# Reading a Helical Groove: A Minibinder on a Bacterial Fido Domain

A tyrosine on a surface helix of the target gives this site its character: broad, aromatic, and tipped with a hydroxyl group. In the starting model, four residues of the binder's first helix rest against it. The target is a Fido domain-containing protein from bacteria, and the binder is a minibinder of 81 residues. Every structure here is computed, and every effect on binding is a model's reasonable guess, not a laboratory result.

Target sequence: MKIISIVEVEYVAYSLAKELMSWNEPIPDFGSRFPNILESCLAAPFHTFGGKNLYKGLIQRASALFYLMIKNHPFQNGNKRIAMTALFYFLHKNKKWLKVDNQELYNFAKWVAASNPKLKAETLLAIQKFIKTYLVNR

Starting binder sequence: SLEKTLKGMVKIVKKFVKKLKKKKTAKGKIKAFKKAEKKIKKEAGDPELAEKFLAIVKFPLSFSLGNGSDSDKEFVKYLNS

Backbone model:
Amino acid sequence: MKIISIVEVEYVAYSLAKELMSWNEPIPDFGSRFPNILESCLAAPFHTFGGKNLYKGLIQRASALFYLMIKNHPFQNGNKRIAMTALFYFLHKNKKWLKVDNQELYNFAKWVAASNPKLKAETLLAIQKFIKTYLVNR
Amino acid sequence: SLEKTLKGMVKIVKKFVKKLKKKKTAKGKIKAFKKAEKKIKKEAGDPELAEKFLAIVKFPLSFSLGNGSDSDKEFVKYLNS
């Protein structure tokens, strides 16, 4: 399974979201990020615990990436938009894509952002179901 | 290196966005995108990298312009075809 690196996040997820998602809400400079939080968000989907993968397979890992980048706030702003772009890039690296209306994806990202952090497991399951519903081969 | 290549492709996108803002018709927007697409393919070298990057470019464009002018909507329809 192909991973997503910090370089890819900077130049694909962050930079494209900043240049191309010109909503009324600007995305701050990359230098204003919280580097340790960002590194953790990118590593955690591939983490092992007790010798076992915490997230098994593409859909669970993509869901963890999306959840953590939204909830842990590695950027001062733009975390939903950057997370959406990172999700697409991660899936595309692994020969998958989401065939979903863009507004529907953004509304779902808002729902994830507003979710109760104590209900992380339930939220992750909802993200997995969302991804499964719209997943297509590339 | 991958970093240098990605940085170069982002610069092409930045220049494309500046040109896109000056285009008033869907045909003009499509022409500008096709020129950027060619430059991105050349900069990437690797067809798989170019395809991934261009797919990601099309997503935020569709999102940002989907509720815009008639020419923006027609351009978005082209991107999703």
């Amino acid at each position: 399974m192909k991973i997503i690196s910090i370089v890819e996040v900077e130049y694909v997820a962050y930079s494209l979201a900043k240049e191309l998602m010109s909503w009324n809400e600007p995305i701050p400079d990359f230098g204003s990020r919280f580097p340790n939080i960002l590194e953790s968000c990118l590593a955690a989907p591939f983490h092992t615990f007790g010798g076992k993968n915490l997230y098994k397979g593409l859909i669970q890992r993509a869901s963890a990436l999306f959840y953590l980048m939204i909830k842990n706030h590695p950027f001062q702003n733009g975390n939903k938009r950057i997370a959406m772009t990172a999700l697409f890039y991660f899936l595309h690296k692994n020969k998958k894509w989401l065939k979903v209306d863009n507004q529907e994806l953004y509304n779902f990202a808002k729902w994830v952002a507003a979710s109760n952090p104590k209900l992380k497991a339930e939220t992750l399951l909802a993200i997995q179901k969302f991804i499964k519903t719209y997943l297509v081969n590339r | 290196s991958l970093e240098k290549t990605l940085k170069g492709m982002v610069k092409i996108v930045k220049k494309f966005v500046k040109k896109l803002k000056k285009k008033k018709t869907a045909k003009g927007k499509i022409k500008a995108f096709k020129k950027a697409e060619k430059k991105i393919k050349k900069e990437a070298g690797d067809p798989e990298l170019a395809e991934k990057f261009l797919a990601i470019v099309k997503f935020p464009l569709s999102f940002s312009l989907g509720n815009g002018s008639d020419s923006d909507k027609e351009f978005v329809k082209y991107l999703n075809s």

The tyrosine is the target's Tyr11. Around it, the target's Val7, Glu8, Val12, Leu16 and Leu20 form a largely greasy helical surface with acidic spots. The binder's helix 1 lies here through Glu3, Leu6, Lys7, Val10, Val13 and Lys14. Its helix 3 crosses Leu16 and Leu20 too, then reaches a second region: the target's Phe88, Tyr89, His92, Trp97 and Asn102, with Met21 and Trp23 on a nearby loop. Here the binder relies on Ile56, Phe59 and Phe63, while Glu51 forms a salt bridge with the target's Arg138.

Each trial below starts from the baseline, the best design so far by prediction. Mutations join the baseline only when the predicted binding improves.

## Trial 1: phenylalanine 63 to glutamine

Phenylalanine 63 to glutamine, within the binding region of the binder, is predicted to disfavor binding to the target. The baseline stays as it is. Phe63 sits near the end of helix 3, against the target's Met21, Trp23, Asn102 and Tyr106. Gln63 keeps only Trp23 and Asn102. A likely reason is that a polar amide replaces an aromatic ring in a mostly greasy, aromatic pocket.

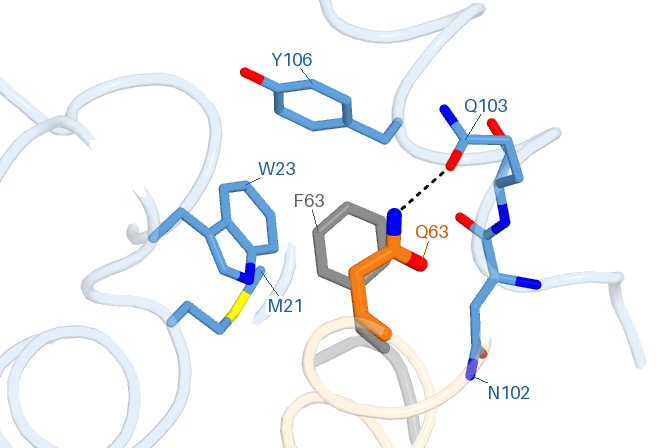
Phenylalanine 63 to glutamine beside the target's Met21, Trp23, Asn102, Gln103 and Tyr106, with the old side chain in gray, the new one in orange and target residues in blue. Throughout, dashed lines are the polar contacts of just the one model drawn; the text goes by what most predictions agree on, which may be fewer bonds.

## Trial 2: phenylalanine 53 to tyrosine and isoleucine 56 to tryptophan

After phenylalanine 53 to tyrosine and isoleucine 56 to tryptophan, the binder is expected to show parity in affinity with the baseline, which is kept. Tyr53 still meets the target's Leu16, as Phe53 does. At position 56, isoleucine touches Val12, Leu16, Phe88, Tyr89 and Trp97; tryptophan holds Val12 and Tyr89, and adds His92 with a hydrogen bond. That new bond may offset the lost greasy contacts, though the pair cannot be separated.

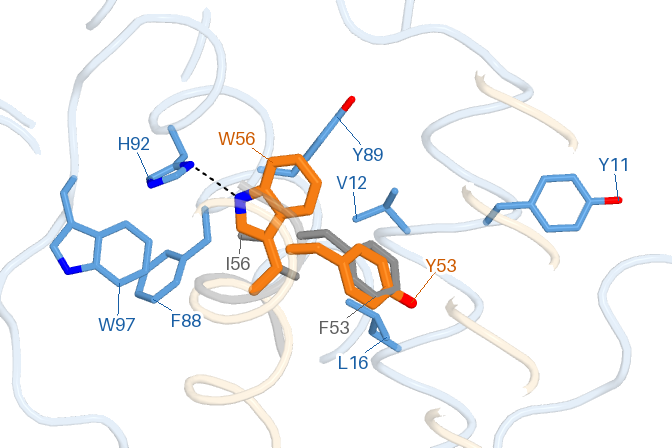
Isoleucine 56 to tryptophan and phenylalanine 53 to tyrosine, near the target's Val12, Leu16, Tyr89, His92 and Trp97.

## Trial 3: phenylalanine 63 to valine

The phenylalanine 63 to valine variant is predicted to engage the target less strongly than the baseline does, so Phe63 remains. Valine is greasy but small. It keeps the target's Trp23 and Asn102 and loses Met21 and Tyr106, the same two contacts that glutamine loses. Ser64 gains a hydrogen bond to Trp23, without rescuing the prediction. The inference is that this pocket needs a side chain with reach as well as greasiness.

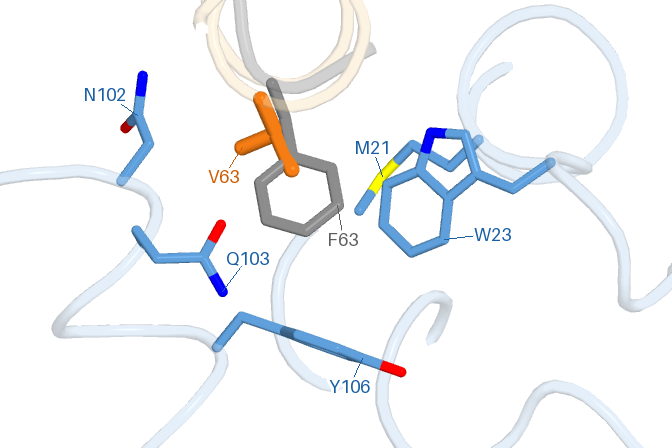
Phenylalanine 63 to valine, with the target's Met21, Trp23, Asn102, Gln103 and Tyr106.

## Trial 4: glutamate 3 to isoleucine

The affinity of the glutamate 3 to isoleucine variant for the target is estimated to be lower than that of the baseline, which carries on unchanged. Residue 3 sits near the start of helix 1, and both side chains touch the target's Val7 and Tyr11. Nearby, Leu6 loses its contact with the target's Glu8, and Val10 loses Tyr11. These small shifts may contribute, but the contacts at position 3 itself do not explain the drop.

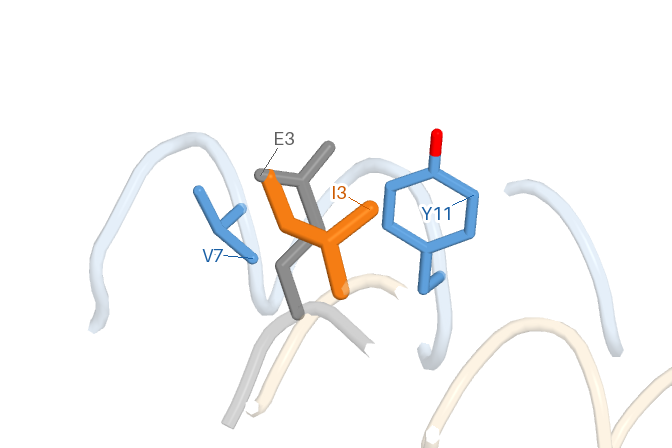
Glutamate 3 to isoleucine, facing the target's Val7 and Tyr11.

## Trial 5: leucine 6 to glutamate and valine 57 to leucine

If leucine 6 to glutamate and valine 57 to leucine are made together, the binder is predicted to bind the target much worse. Neither is kept. Leu6 rests on the target's Glu8, Tyr11 and Val12; Glu6 keeps only Val12 and brings a negative charge close to negative Glu8. On helix 3, Val57 packs against Leu16 and Leu20, whereas Leu57 only grazes them. Repulsion between the two glutamates is a plausible part of the large predicted loss, but the trial cannot apportion it.

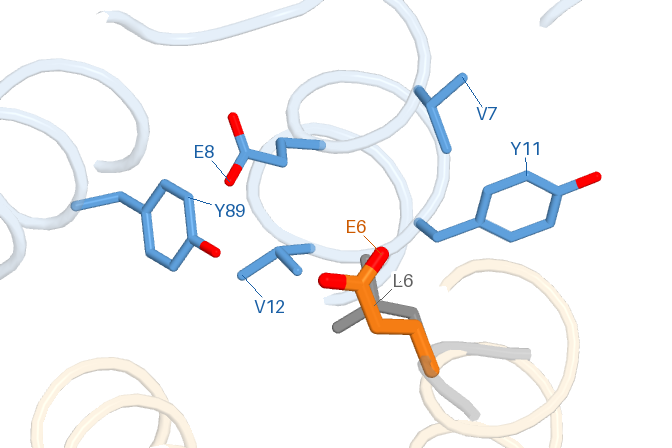
Leucine 6 to glutamate, close to the target's Glu8, Tyr11 and Val12.

## Trial 6: phenylalanine 59 to isoleucine and serine 64 to leucine

Phenylalanine 59 to isoleucine with serine 64 to leucine, within the binding region of the binder, is predicted to disfavor binding to the target. The baseline holds. Phe59, midway along the helix 3 contact surface, touches the target's Met21, Met84, Phe88, Asn102 and Leu105. Ile59 keeps Phe88 and picks up Trp97. Ser64 gives up a side-chain hydrogen bond to the backbone of Leu20, which Leu64 can replace only with greasy contact. Either change, or both, could be responsible.

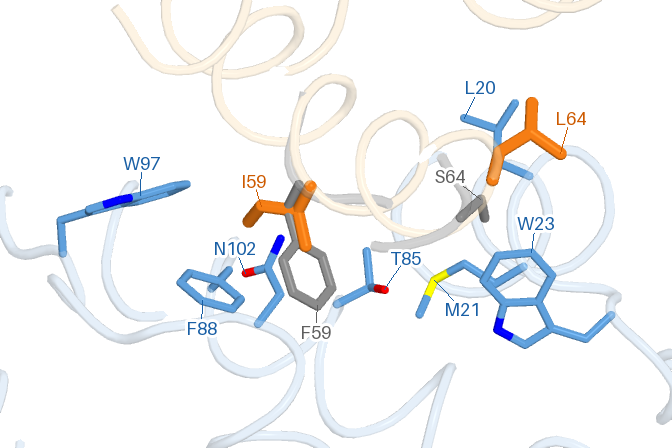
Phenylalanine 59 to isoleucine and serine 64 to leucine, among the target's Leu20, Met21, Phe88, Trp97 and Asn102.

## Trial 7: lysine 7 to phenylalanine and lysine 14 to histidine

After lysine 7 to phenylalanine and lysine 14 to histidine, the binder is expected to show a loss in affinity relative to the baseline, and both lysines stay. Phe7 still lies against the target's Tyr11. His14 still touches Glu19 and adds a hydrogen bond to it. The direct contacts therefore look no poorer, and do not explain the result. Leu6, however, loses its contacts with Glu8 and Val12, a hint that helix 1 settles less well.

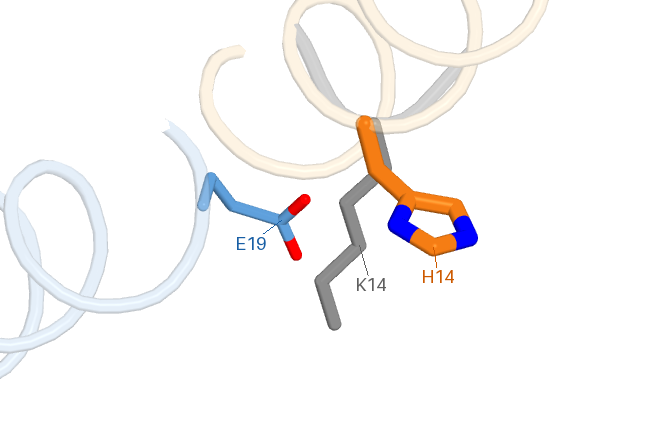
Lysine 14 to histidine, next to the target's Glu19.

## Trial 8: phenylalanine 59 to glutamine

The phenylalanine 59 to glutamine variant is predicted to engage the target far more strongly than the baseline does, and Gln59 joins the baseline. It gives up Phe59's contacts with the target's Met21, Met84 and Leu105, keeps Phe88 and gains Trp97. It also forms a side-chain hydrogen bond to Asn102, and the residue's backbone forms another. The likely reason is that an amide can satisfy polar Asn102, which neither phenylalanine nor isoleucine can do with its side chain.

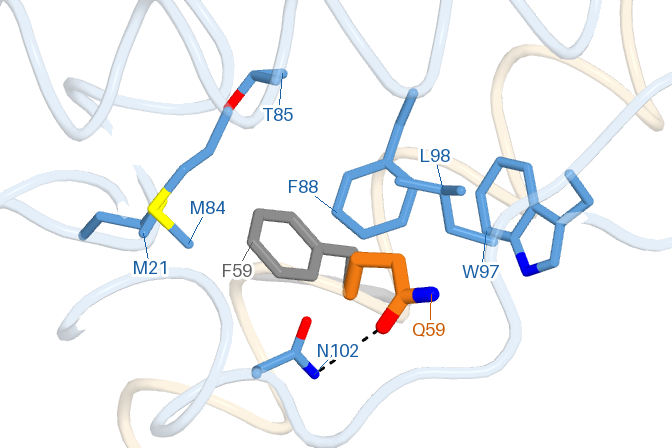
Phenylalanine 59 to glutamine, with the target's Met21, Met84, Phe88, Trp97 and Asn102.

## Trial 9: lysine 52 to serine and valine 57 to alanine

The affinity of the variant with lysine 52 to serine and valine 57 to alanine is estimated to be higher than that of the baseline, and both mutations are carried forward. Lys52 touches the target's Tyr89, His92 and Lys93. Ser52 keeps the first two, hydrogen-bonds to His92, and no longer places a positive charge by Lys93. Ala57 retains Leu16 but loses Leu20. Elsewhere, the binder's Glu48 gains a salt bridge with Arg138. Removing the like charge may help, but the two mutations are not tested apart.

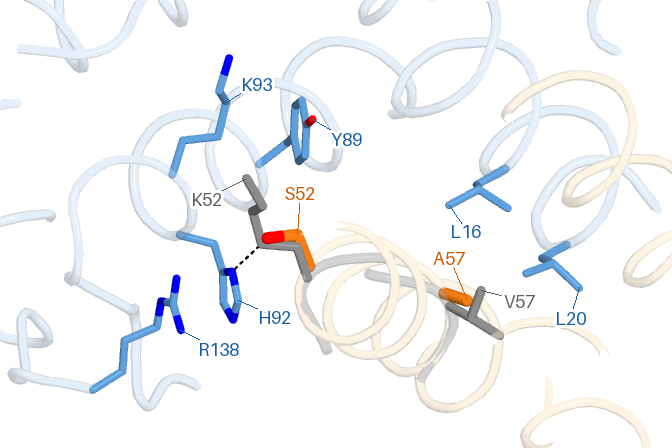
Lysine 52 to serine and valine 57 to alanine, near the target's Leu16, Leu20, Tyr89, His92 and Lys93.

## Trial 10: leucine 6 to phenylalanine and phenylalanine 63 to tyrosine

If leucine 6 to phenylalanine and phenylalanine 63 to tyrosine are made, the binder is predicted to bind the target worse, so neither enters the baseline. Phe6 touches the same Glu8, Tyr11 and Val12 of the target as Leu6. Tyr63 likewise keeps Met21, Asn102, Gln103 and Tyr106. The losses lie elsewhere: Glu51 leaves His92, Ser52 leaves Tyr89 and Ile56 leaves Thr85. The contacts do not show which mutation causes them.

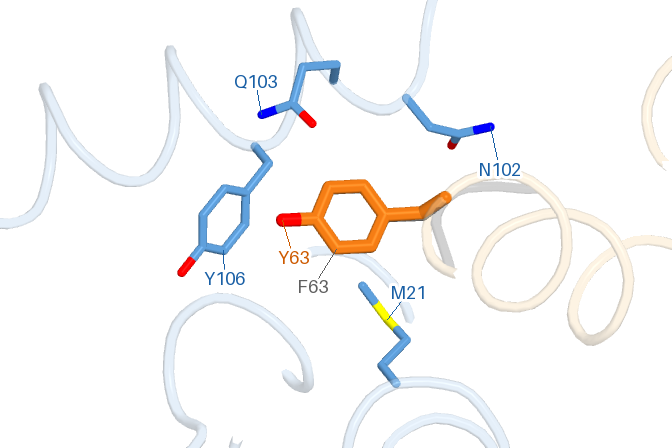
Phenylalanine 63 to tyrosine, beside the target's Met21, Asn102, Gln103 and Tyr106.

## Trial 11: leucine 2 to valine

Leucine 2 to valine, at the edge of the binding region of the binder, is predicted to have a neutral influence on binding to the target. Leu2 remains. It makes only a marginal contact with the target's Glu8, and Val2 makes no lasting one. With so little at stake, a modest trim of a greasy side chain plausibly changes nothing.

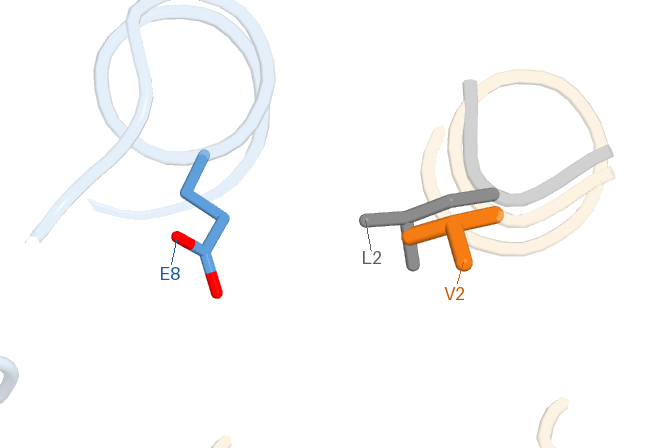
Leucine 2 to valine, near the target's Glu8.

## Trial 12: leucine 61 to threonine

After leucine 61 to threonine, the binder is expected to show a loss in affinity relative to the baseline, which keeps Leu61. That leucine, on helix 3, packs against the target's Leu20; the threonine scarcely reaches it. Ala57 also loses Leu16, and Pro60 loses Thr85. The simplest inference is that a shorter, more polar side chain gives poorer cover to a greasy surface.

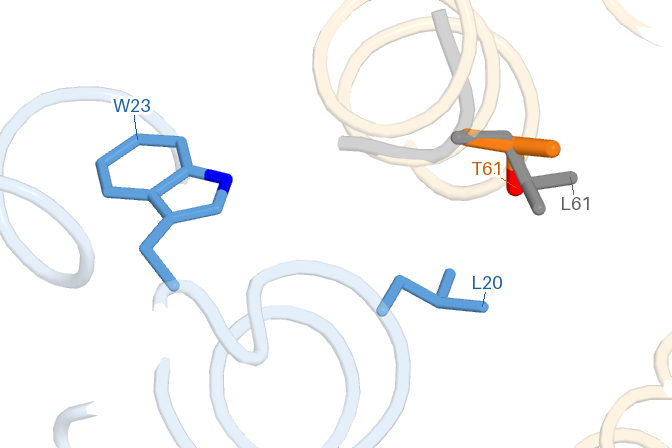
Leucine 61 to threonine, with the target's Leu20 and Trp23.

## Trial 13: valine 17 to leucine and phenylalanine 53 to histidine

The variant with valine 17 to leucine and phenylalanine 53 to histidine is predicted to engage the target far less strongly than the baseline does. Both are set aside. On helix 1, Val17 touches the target's Trp23, while Leu17 turns to Glu19 and Leu20. His53 still meets Leu16, but is more polar than phenylalanine and so may suit that greasy neighbor less well. How the large loss divides between the two remains open.

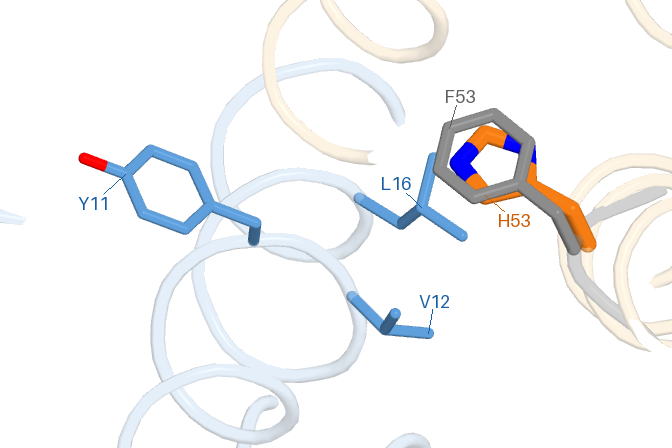
Phenylalanine 53 to histidine, near the target's Tyr11, Val12 and Leu16.

## Trial 14: proline 60 to alanine and leucine 61 to threonine

The affinity of the variant with proline 60 to alanine and leucine 61 to threonine is estimated to be higher than that of the baseline, and both mutations are adopted. Ala60 keeps the target's Leu20 and Met21 but drops Thr85; Thr61 again barely meets Leu20. Around them, Phe16 gains Leu20 and Phe53 gains Val12. Since leucine 61 to threonine alone is predicted to hurt, the gain appears to depend on Ala60, perhaps because alanine suits a helix better than proline.

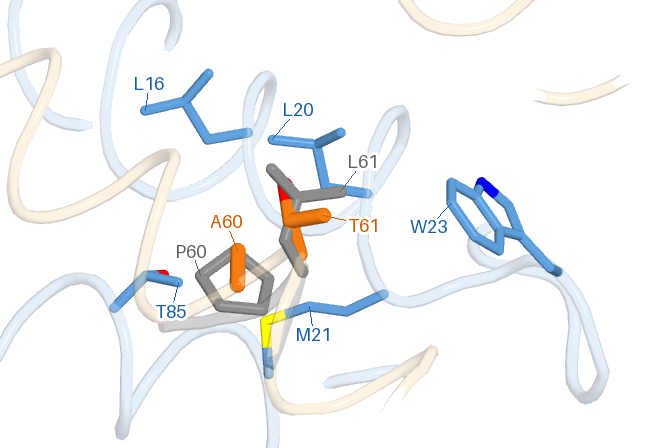
Proline 60 to alanine and leucine 61 to threonine, by the target's Leu16, Leu20, Met21 and Thr85.

## Trial 15: lysine 7 to glycine

If lysine 7 to glycine is made, the binder is predicted to bind the target equally well, and the baseline keeps its lysine. Lys7 lies on the target's Tyr11, which Gly7, lacking a side chain, hardly meets. Glu3 gains a hydrogen bond to Tyr11 while losing Val7. That exchange may balance the loss, and it suggests that Lys7 contributes little.

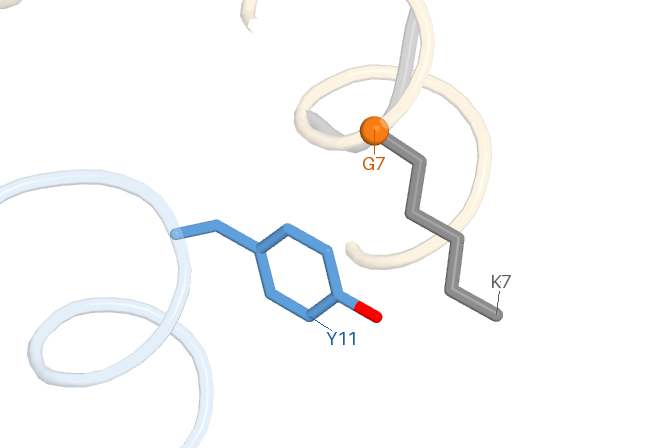
Lysine 7 to glycine, facing the target's Tyr11.

## Trial 16: glutamate 48 to tyrosine and phenylalanine 63 to tyrosine

Glutamate 48 to tyrosine with phenylalanine 63 to tyrosine, within the binding region of the binder, is predicted to have a neutral influence on binding to the target. The baseline is unchanged. Glu48 forms salt bridges with the target's Lys95 and Arg138, and Tyr48 finds no lasting partner. Tyr63 keeps all of Phe63's contacts: Met21, Arg81, Met84, Asn102 and Tyr106. The lost salt bridges carry no visible net penalty, perhaps because such exposed charges are also well served by water.

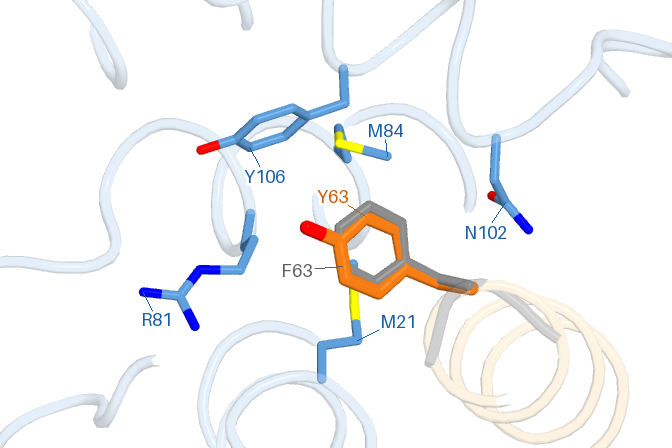
Phenylalanine 63 to tyrosine, among the target's Met21, Arg81, Met84, Asn102 and Tyr106.

## Trial 17: isoleucine 56 to phenylalanine

After isoleucine 56 to phenylalanine, the binder is expected to show a large loss in affinity relative to the baseline, so Ile56 stays. Isoleucine touches the target's Leu16, Thr85, Phe88, Tyr89 and Trp97. Phenylalanine gains Val12 but loses Thr85 and Trp97. A flat ring may fit poorly where a branched chain sits, yet tryptophan here, in trial 2, also loses Trp97 without a predicted net cost. The contacts alone do not settle the difference.

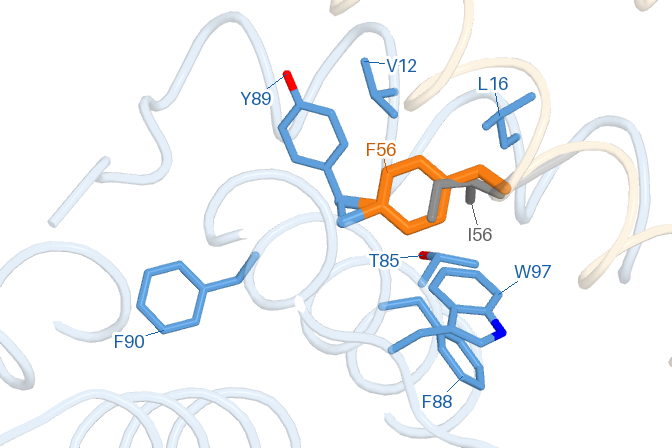
Isoleucine 56 to phenylalanine, with the target's Val12, Leu16, Thr85, Phe88, Tyr89 and Trp97.

## Trial 18: glutamate 51 to phenylalanine and serine 52 to lysine

The variant with glutamate 51 to phenylalanine and serine 52 to lysine is predicted to engage the target as strongly as the baseline does, and the baseline is kept. Phe51 still touches the target's His92 and Arg138 but loses the salt bridge to Arg138. Lys52 regains Lys93 and gives up Ser52's hydrogen bond to His92. One mutation may offset the other, or both may matter little.

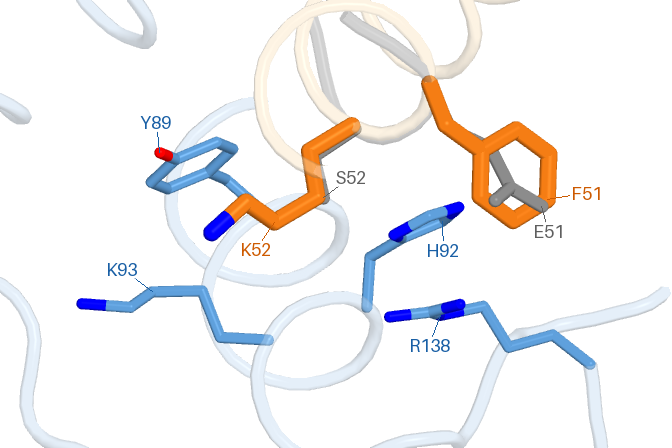
Serine 52 to lysine and glutamate 51 to phenylalanine, near the target's Tyr89, His92, Lys93 and Arg138.

## The best design

The best predicted design is the baseline from trial 14. It differs from the start by phenylalanine 59 to glutamine, lysine 52 to serine, valine 57 to alanine, proline 60 to alanine and leucine 61 to threonine. Its predicted binding is far better than the start's, and its modelled interface is confident. Whether it binds in reality is unknown.

Final binder sequence: SLEKTLKGMVKIVKKFVKKLKKKKTAKGKIKAFKKAEKKIKKEAGDPELAESFLAIAKQATSFSLGNGSDSDKEFVKYLNS

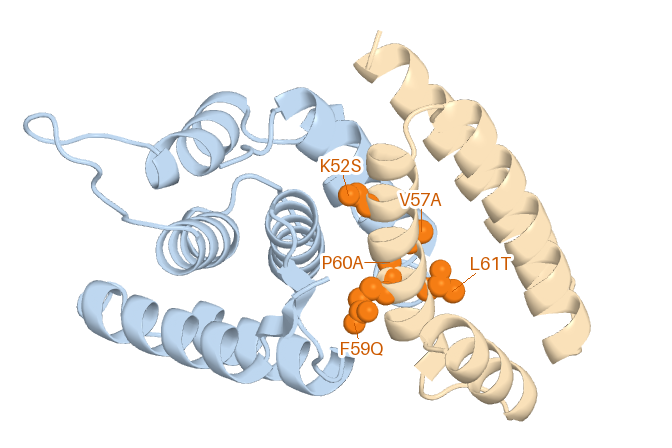
The whole final complex, with the target in pale blue, the binder in pale orange and the side chains that differ from the start as orange spheres.

## What this target wants from a binder

The predictions favor two helices with different tasks. Helix 1 should lay a greasy face along the target's Tyr11, Val12 and Leu16. Leucine at position 6 is the safest choice: glutamate and phenylalanine both appear in variants predicted to be weaker, though never alone. Glutamate at position 3 is preferred to isoleucine. Positions 2 and 7 are forgiving, since valine and glycine respectively cost nothing in the predictions.

Helix 3 carries the clearest lessons. Position 59 wants glutamine, whose amide meets the target's Asn102 while its chain still touches Phe88 and Trp97. Position 63 wants a large aromatic side chain. Glutamine and valine are each predicted to weaken binding, while tyrosine keeps the contacts but gives mixed results in pairs. Position 56 favors isoleucine; phenylalanine is strongly disfavored, and tryptophan is level only alongside another mutation.

Small residues suit the stretch near the target's Leu16, Leu20 and Met21: alanine at 57 and 60 belongs to improved designs, though each arrives with a partner. Threonine at 61 is favored only together with Ala60. At position 53, phenylalanine is the safe choice, and histidine is suspect but not proven at fault.

Charge deserves restraint. A negative charge beside the target's Glu8 is best avoided. Salt bridges to Arg138 look reasonable, yet the paired mutations that remove them show no net predicted loss. Greasy fit, and a polar group matched to Asn102, are the better first investments.